# Shaping a minibinder against a cupin domain-containing protein

The target is a cupin domain-containing protein: MSNTTPISFQELPSRQTVPGMTGRFIHGEQHTLAYWEAEAGTVLPVHQHPHEQMTYVLSGTLEMELNGVKHTLQAHDVVVIPPHTPHGGYAVTACRLIDSFAPVREDYK

The starting minibinder is: KKYVFFDNPELRALFRRLRELMYRVHQGEDTRAIRKELRGLFKQLYAYVKKQRDENEDEYSPDSLNFVDSYLRWFEEMIEKYA

The predicted pose of the binder on its target:
């Protein structure tokens, strides 16, 4: 069953599933979108998952390690993280981020 | 199966102090006192998270355990780094 009614991330409950970050999640049948707010200094250790991920930086400066290679991302930068690809991050400043995941992140429901 | 949350007052306090010290190191303040406190914090975090992970292993999903394990690996690396 598809959800066609618009909803604001601001109206969704927040979760602190990552230390230093709060996330809000919405799920379709094929995708999950996550809106993250990360405090400056937040570390996300290198990890991986079966979902393809795209990370869009809405604001701030995010250092990202992807397959052992470090990148600095600024507002409006986007990266594609293929399935099973090791990645981690460090919020140089406070950051606002959008992650997309395919398939749906059932563990976030 | 449960999803693992790091939203625990004791853990939040430890992580908040860790972020503060790591920020100071990132700004160039890499003193012996800060390195000692960081090593102690990473040891405290490792012990706490390891205990929670091991005591509740059967209650958590594999994805949640893998995520927790990424923090344990990071803590180990940092304990060695600040030895």
């Amino acid at each position: 069953m598809s959800n066609t009614t618009p909803i604001s991330f601001q109206e969704l409950p927040s979760r602190q599933t990552v230390p230093g970050m709060t996330g809000r999640f919405i799920h379709g049948e094929q995708h999950t979108l996550a809106y993250w707010e990360a405090e400056a200094g937040t570390v996300l250790p290198v990890h991986q998952h079966p979902h393809e991920q795209m990370t869009y930086v809405l604001s701030g400066t995010l250092e990202m390690e992807l397959n052992g290679v470090k990148h600095t991302l600024q507002a409006h930068d986007v990266v594609v993280i293929p399935p099973h690809t090791p990645h981690g991050g460090y919020a140089v400043t406070a950051c606002r981020l959008i992650d997309s995941f395919a398939p749906v992140r059932e563990d976030y429901k | 199966k449960k999803y693992v949350f790091f939203d625990n007052p004791e853990l939040r306090a430890l992580f908040r102090r860790l972020r503060e010290l790591m920020y100071r190191v990132h700004q160039g303040e890499d003193t012996r006192a800060i390195r000692k406190e960081l090593r102690g914090l990473f040891k405290q975090l490792y012990a706490y998270v390891k205990k929670q992970r091991d005591e509740n292993e059967d209650e958590y999903s594999p994805d949640s355990l893998n995520f927790v394990d990424s923090y344990l690996r990071w803590f180990e690396e940092m304990i060695e780094k600040y030895a």

All structures and outcomes described here are computed predictions that no measurement has verified.

## The N-terminal loop and the faces of helices 1 and 3

The first variant changes the binder's Tyr3 to Pro, Asp7 to Pro, Arg19 to Lys and Asp63 to Asn, and its predicted effect is unfavorable for binding. Arg19, in helix 1, forms a salt bridge with target Glu39 and lies against target Gly20, Gly41 and Thr42. Lysine keeps the bridge but, of those three, retains only Gly41. In the binder's N-terminal loop, the prolines give up nearly all contact. New hydrogen bonds, including one from Asn63 to target Arg105, apparently do not compensate, and the starting design remains the current lead.

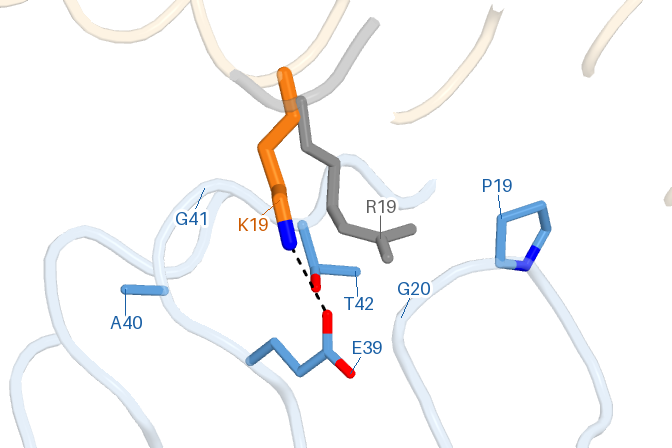
Arg19 to Lys, with the old side chain gray, the new one orange, and target residues including Glu39 and Gly41 blue. Dashes in these pictures mark polar contacts in a single prediction; the discussion ignores those that don't recur across predictions.

What the variant with Asp7 to Tyr and Arg19 to Ser does to predicted binding is reduce it. Serine is short and uncharged, so it loses the salt bridge and only grazes target Ala40 to Thr42. Tyr7 loses the aspartate's contact with target Gln16. Either loss could contribute.

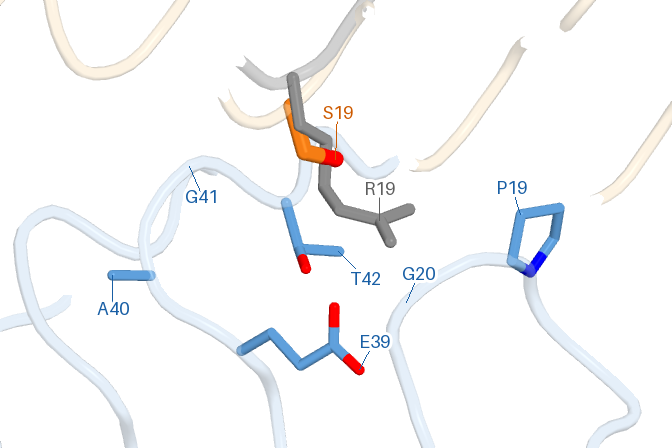
Arg19 to Ser, beside target Glu39, Ala40, Gly41 and Thr42.

For the variant with Tyr3 to Lys, Asp7 to His, Tyr71 to Met and Trp74 to Ile, modelled binding deteriorates sharply. In the current lead, Tyr71 and Trp74 of helix 3 together cover target Pro19, Val43 and Pro45. Aromatic rings stack well on prolines, so removing both may be costly, but the variant cannot be placed reliably on the target and its contacts are unknown.

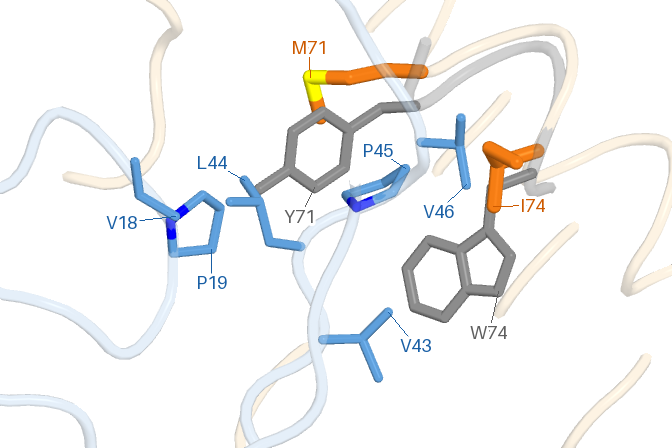
Tyr71 to Met and Trp74 to Ile, laid onto the earlier design's pose near target Pro19, Val43 and Pro45.

For predicted binding, combining Phe5 to Glu, Asp7 to Tyr and Arg19 to Asn is strongly detrimental. Phe5 rests on target Arg15 and Thr17, whereas glutamate finds no lasting partner, even in that arginine. Position 7 again loses target Gln16, and Asn19 merely brushes the surface, without a salt bridge.

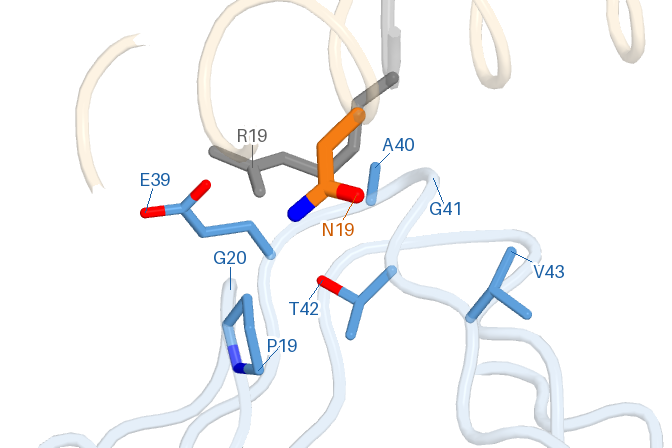
Arg19 to Asn, with target Pro19, Gly20 and Glu39 to Val43.

With Phe15 to Met, Arg19 to Met, Ser70 to Thr and Arg73 to Val, the modelled interaction is severely undermined. The methionines remove a ring that sits on target Pro19 and the charge that pairs with target Glu39. These seem likelier causes than the helix 3 substitutions, whose original residues hardly reach the target, but there is no dependable model of this complex to check.

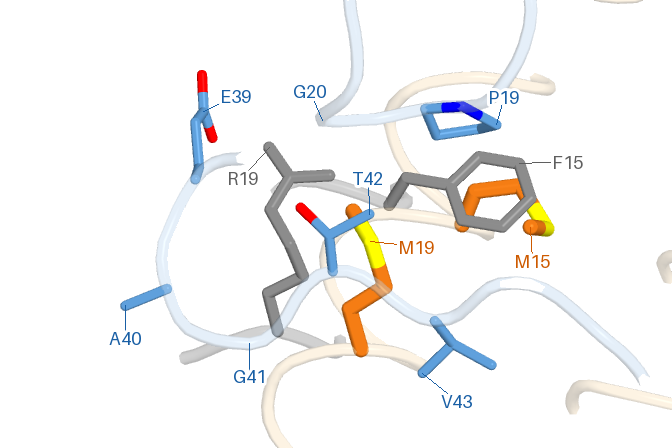
Arg19 to Met and Phe15 to Met, near target Pro19, Glu39 and Val43.

In this binder, changing Tyr3 to Gln, Arg19 to Leu and Phe67 to Leu greatly reduces predicted binding. Leu19 cannot pair with target Glu39, and Gln3 makes no stable contact. In helix 3, Phe67 spans target Val18, Leu44 and His47, while the smaller leucine reaches only His47.

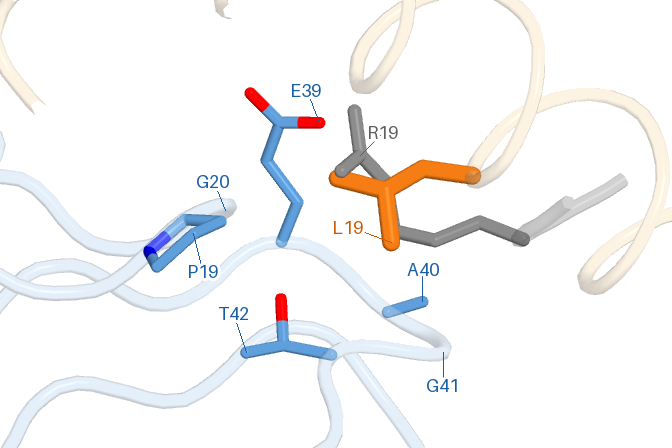
Arg19 to Leu, with target Gly20, Glu39, Gly41 and Thr42.

The next variant pairs Asp7 to His with Trp74 to Thr, and its computed effect is highly unfavorable for binding. The broad tryptophan ring covers target Val43 and Pro45, while threonine keeps only the proline. Lost hydrophobic cover is a plausible cause, although His7 also lets go of target Gln16, and binder Lys81 comes near the like-charged target Lys70.

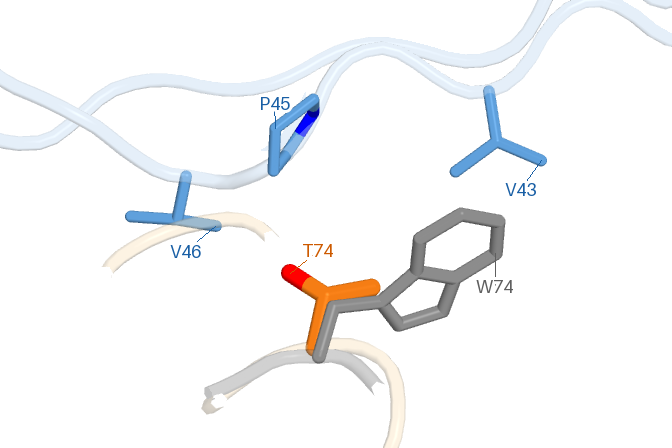
Trp74 to Thr, beside target Val43, Pro45 and Val46.

## Around target Thr17 and Ala40

What the variant with Tyr3 to Gln, Val4 to Ala and Gln52 to Leu does to predicted binding is improve it. Position 3 gives up target Thr17, Asp107 and Tyr108, while Ala4 settles against Thr17, a contact valine lacked. Position 52, in helix 2, has no lasting target contact before or after. The contacts do not readily explain the gain, but Tyr3 appears dispensable. This variant becomes the current lead.

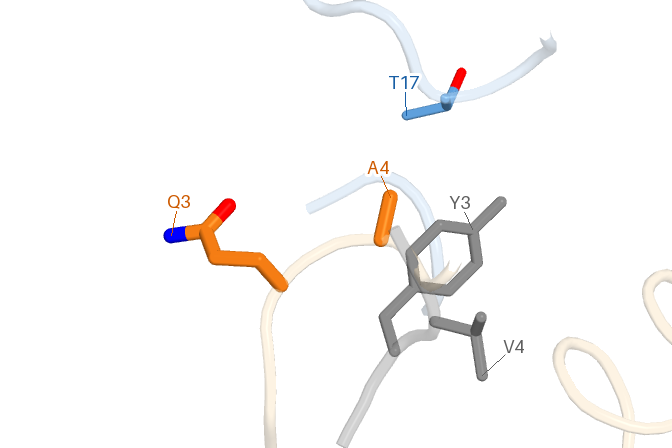
Tyr3 to Gln and Val4 to Ala near target Thr17, with the old binder laid onto the new pose.

For the variant with Tyr23 to Arg and Glu80 to Lys, binding is expected to improve. In helix 1, Tyr23 touches target Ala40, and the long, flexible arginine extends that contact to target Gly41. Position 80 stays off the interface, though its charge reversal could act indirectly, so neither substitution earns sole credit. Both are carried forward.

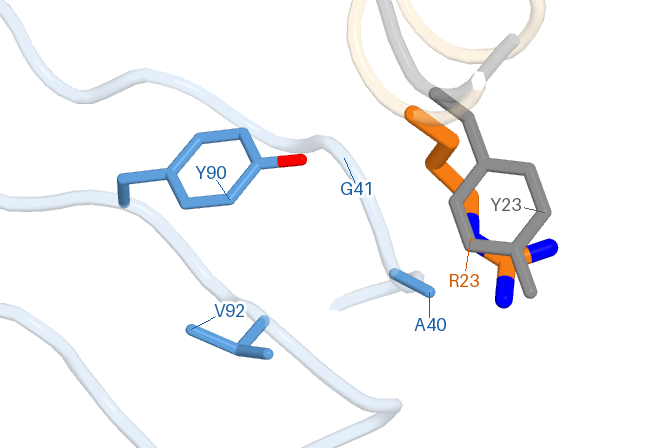
Tyr23 to Arg, with target Ala40, Gly41, Tyr90 and Val92.

## Around target Glu63, Tyr90 and Pro45

For modelled binding, the combination of Phe15 to Leu, Met22 to Gln, His26 to Tyr and Ser70 to Met is very detrimental. His26, in helix 1, hydrogen-bonds to target Glu63 and nestles against it, Tyr90 and Val92. Tyrosine preserves most of this, Leu15 still meets target Pro19, and Met70 gains packing on target Pro45 and His47. Scattered losses, such as binder Phe67 leaving target Leu44, do not clearly account for so large a drop.

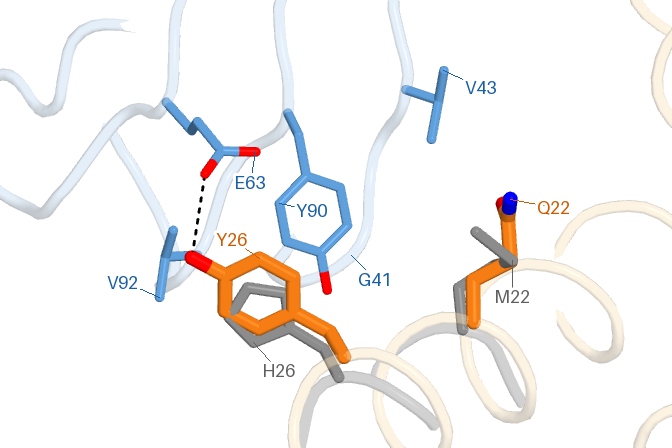
His26 to Tyr and Met22 to Gln, near target Val43, Glu63, Tyr90 and Val92.

With Phe15 to Tyr, Arg23 to Glu, His26 to Arg and Tyr71 to Phe, the predicted interaction is badly weakened. Arg26 gains a salt bridge to target Glu63, and Tyr15 and Glu23 gain hydrogen bonds. However, position 23 leaves target Ala40 and Gly41, and binder Arg19 slips off target Gly20 and Thr42. New polar bonds may not repay lost packing, since polar groups must shed water to form them.

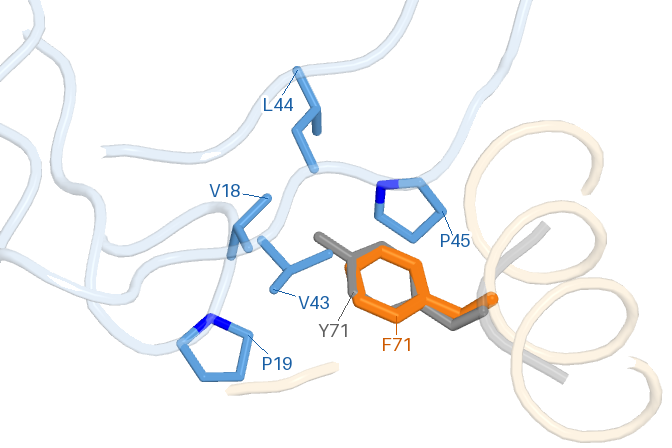
Tyr71 to Phe, with target Val18, Pro19, Val43 and Pro45.

In this binder, changing Asp7 to Glu, Phe15 to Leu and Ser70 to Glu sharply lowers predicted binding. Glu70 presses against target Pro45 and His47, which serine only skims, perhaps putting a charge where it is poorly accommodated. Leu15 again keeps target Pro19, though it lacks a flat ring to lay on it, and binder Arg19 loses some packing.

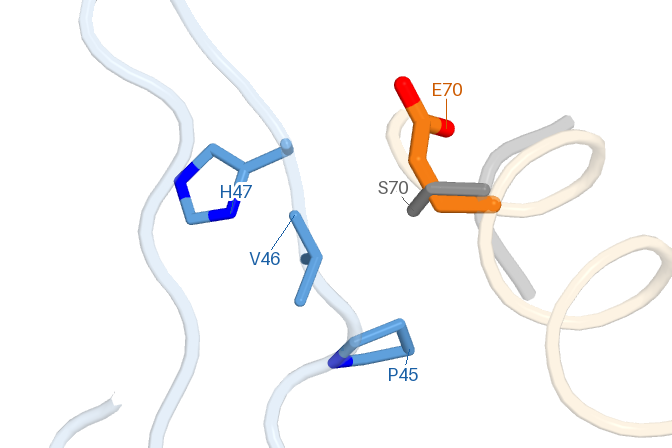
Ser70 to Glu, beside target Pro45, Val46 and His47.

Another variant carries Phe6 to Ile, Tyr71 to Phe and Trp74 to Leu, and its predicted effect is strongly unfavorable for binding. Positions 6 and 71 both leave target Pro19, picking up target Gln16 and Val18 respectively, and Leu74 loses target Val43. Hydrophobicity alone seems insufficient here, and shape probably matters too.

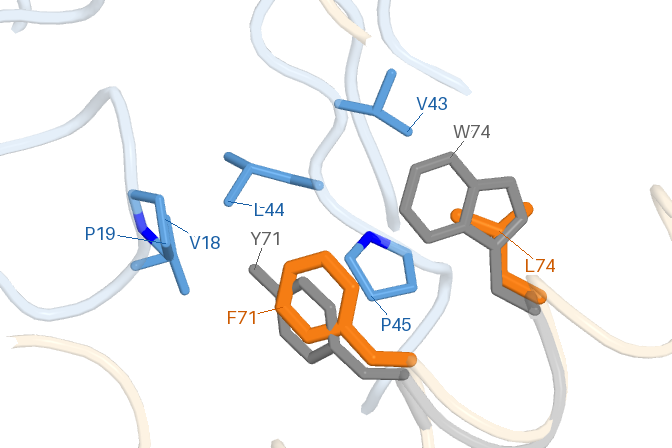
Tyr71 to Phe and Trp74 to Leu, near target Val18, Pro19, Val43 and Pro45.

## The target loops at Glu39 and Pro19

What the variant with Lys1 to Thr, Arg12 to Gln, Arg19 to Leu and Tyr71 to Phe does to computed binding is reduce it greatly. The salt bridge to target Glu39 disappears, Phe71 again leaves target Pro19, and position 1 releases target Lys109. A new hydrogen bond from Gln12 to target Gln16 appears too little in return.

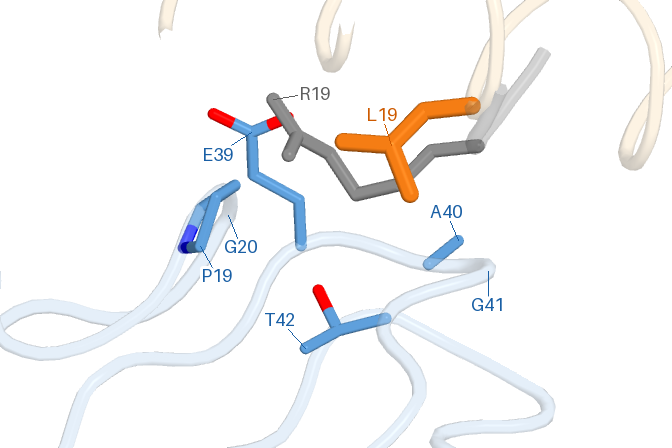
Arg19 to Leu, near target Gly20 and Glu39 to Thr42.

For the variant with Arg19 to Lys and His26 to Asn, binding is predicted to deteriorate. Lysine again preserves the salt bridge but misses target Gly20 and Thr42, suggesting that arginine's flat guanidinium group contributes surface as well as charge. Asn26 loses the hydrogen bond to target Glu63, and binder Arg23 loses its packing, so the cost cannot be assigned to one position.

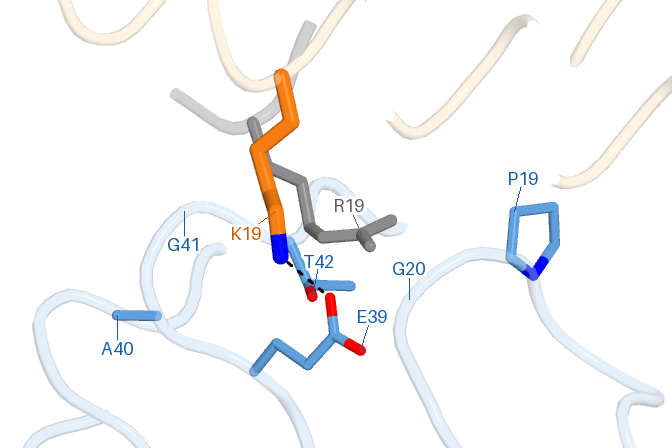
Arg19 to Lys, with target Gly20, Glu39, Gly41 and Thr42.

For predicted binding, combining Phe6 to Tyr, Tyr48 to Ala, Phe67 to Ile and Ser70 to Ala is beneficial. Tyr6 keeps a ring on target Pro19 and adds packing and a backbone hydrogen bond at target Val18. Small, nonpolar Ala70 fits against target Pro45, while binder Tyr71 gains a hydrogen bond to the backbone of target Val43. These gains may outweigh the reduced reach of Ile67, which retains only target His47. Position 48, in helix 2, remains outside the interface. All four substitutions are kept.

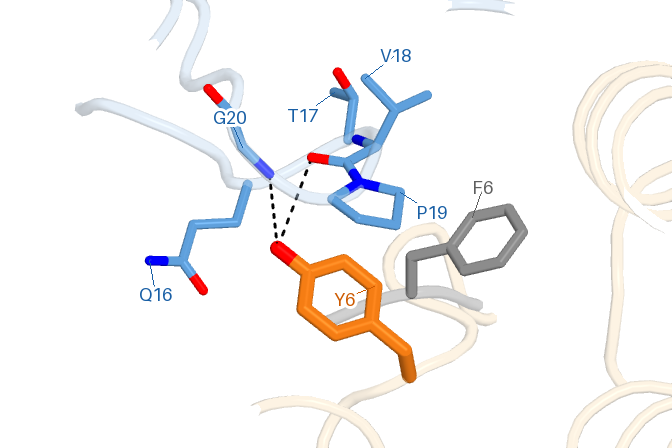
Phe6 to Tyr, beside target Gln16 to Gly20.

## The interface as a whole

This last variant is the best design overall, with predicted binding far better than that of the start: KKQAFYDNPELRALFRRLRELMRRVHQGEDTRAIRKELRGLFKQLYAAVKKLRDENEDEYSPDSLNIVDAYLRWFEEMIKKYA

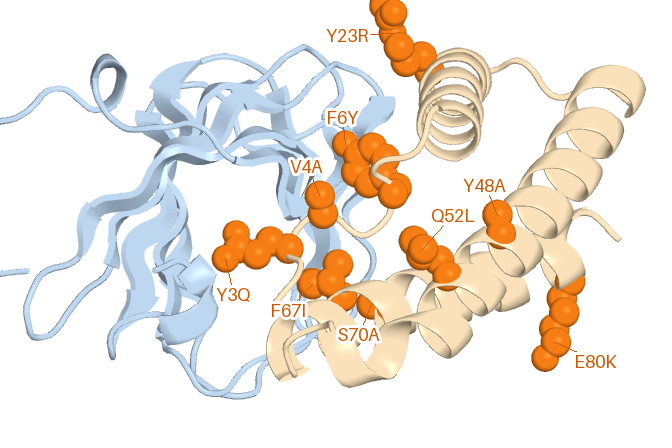
The final complex, with the target pale blue, the binder pale orange, and side chains that differ from the start as orange spheres.

Because every variant combines substitutions, preferences at single positions are inferences. The predictions favor aromatic side chains over the target's Pro19, Val43 and Pro45, supplied by binder Phe5, Tyr6, Phe15, Tyr71 and Trp74, with both tyrosines also hydrogen-bonding to target backbone. Along helix 1, they favor Arg19 for target Glu39 and its neighbors, Arg23 against target Ala40 and Gly41, and His26 at target Glu63 and Tyr90.

A small residue seems to suit binder position 70, while positions 3 and 67 can do without their rings. The predictions argue against replacing Arg19, even with lysine, shrinking Phe15 or Trp74, removing the hydroxyl of Tyr71, or placing a long or charged side chain at position 70.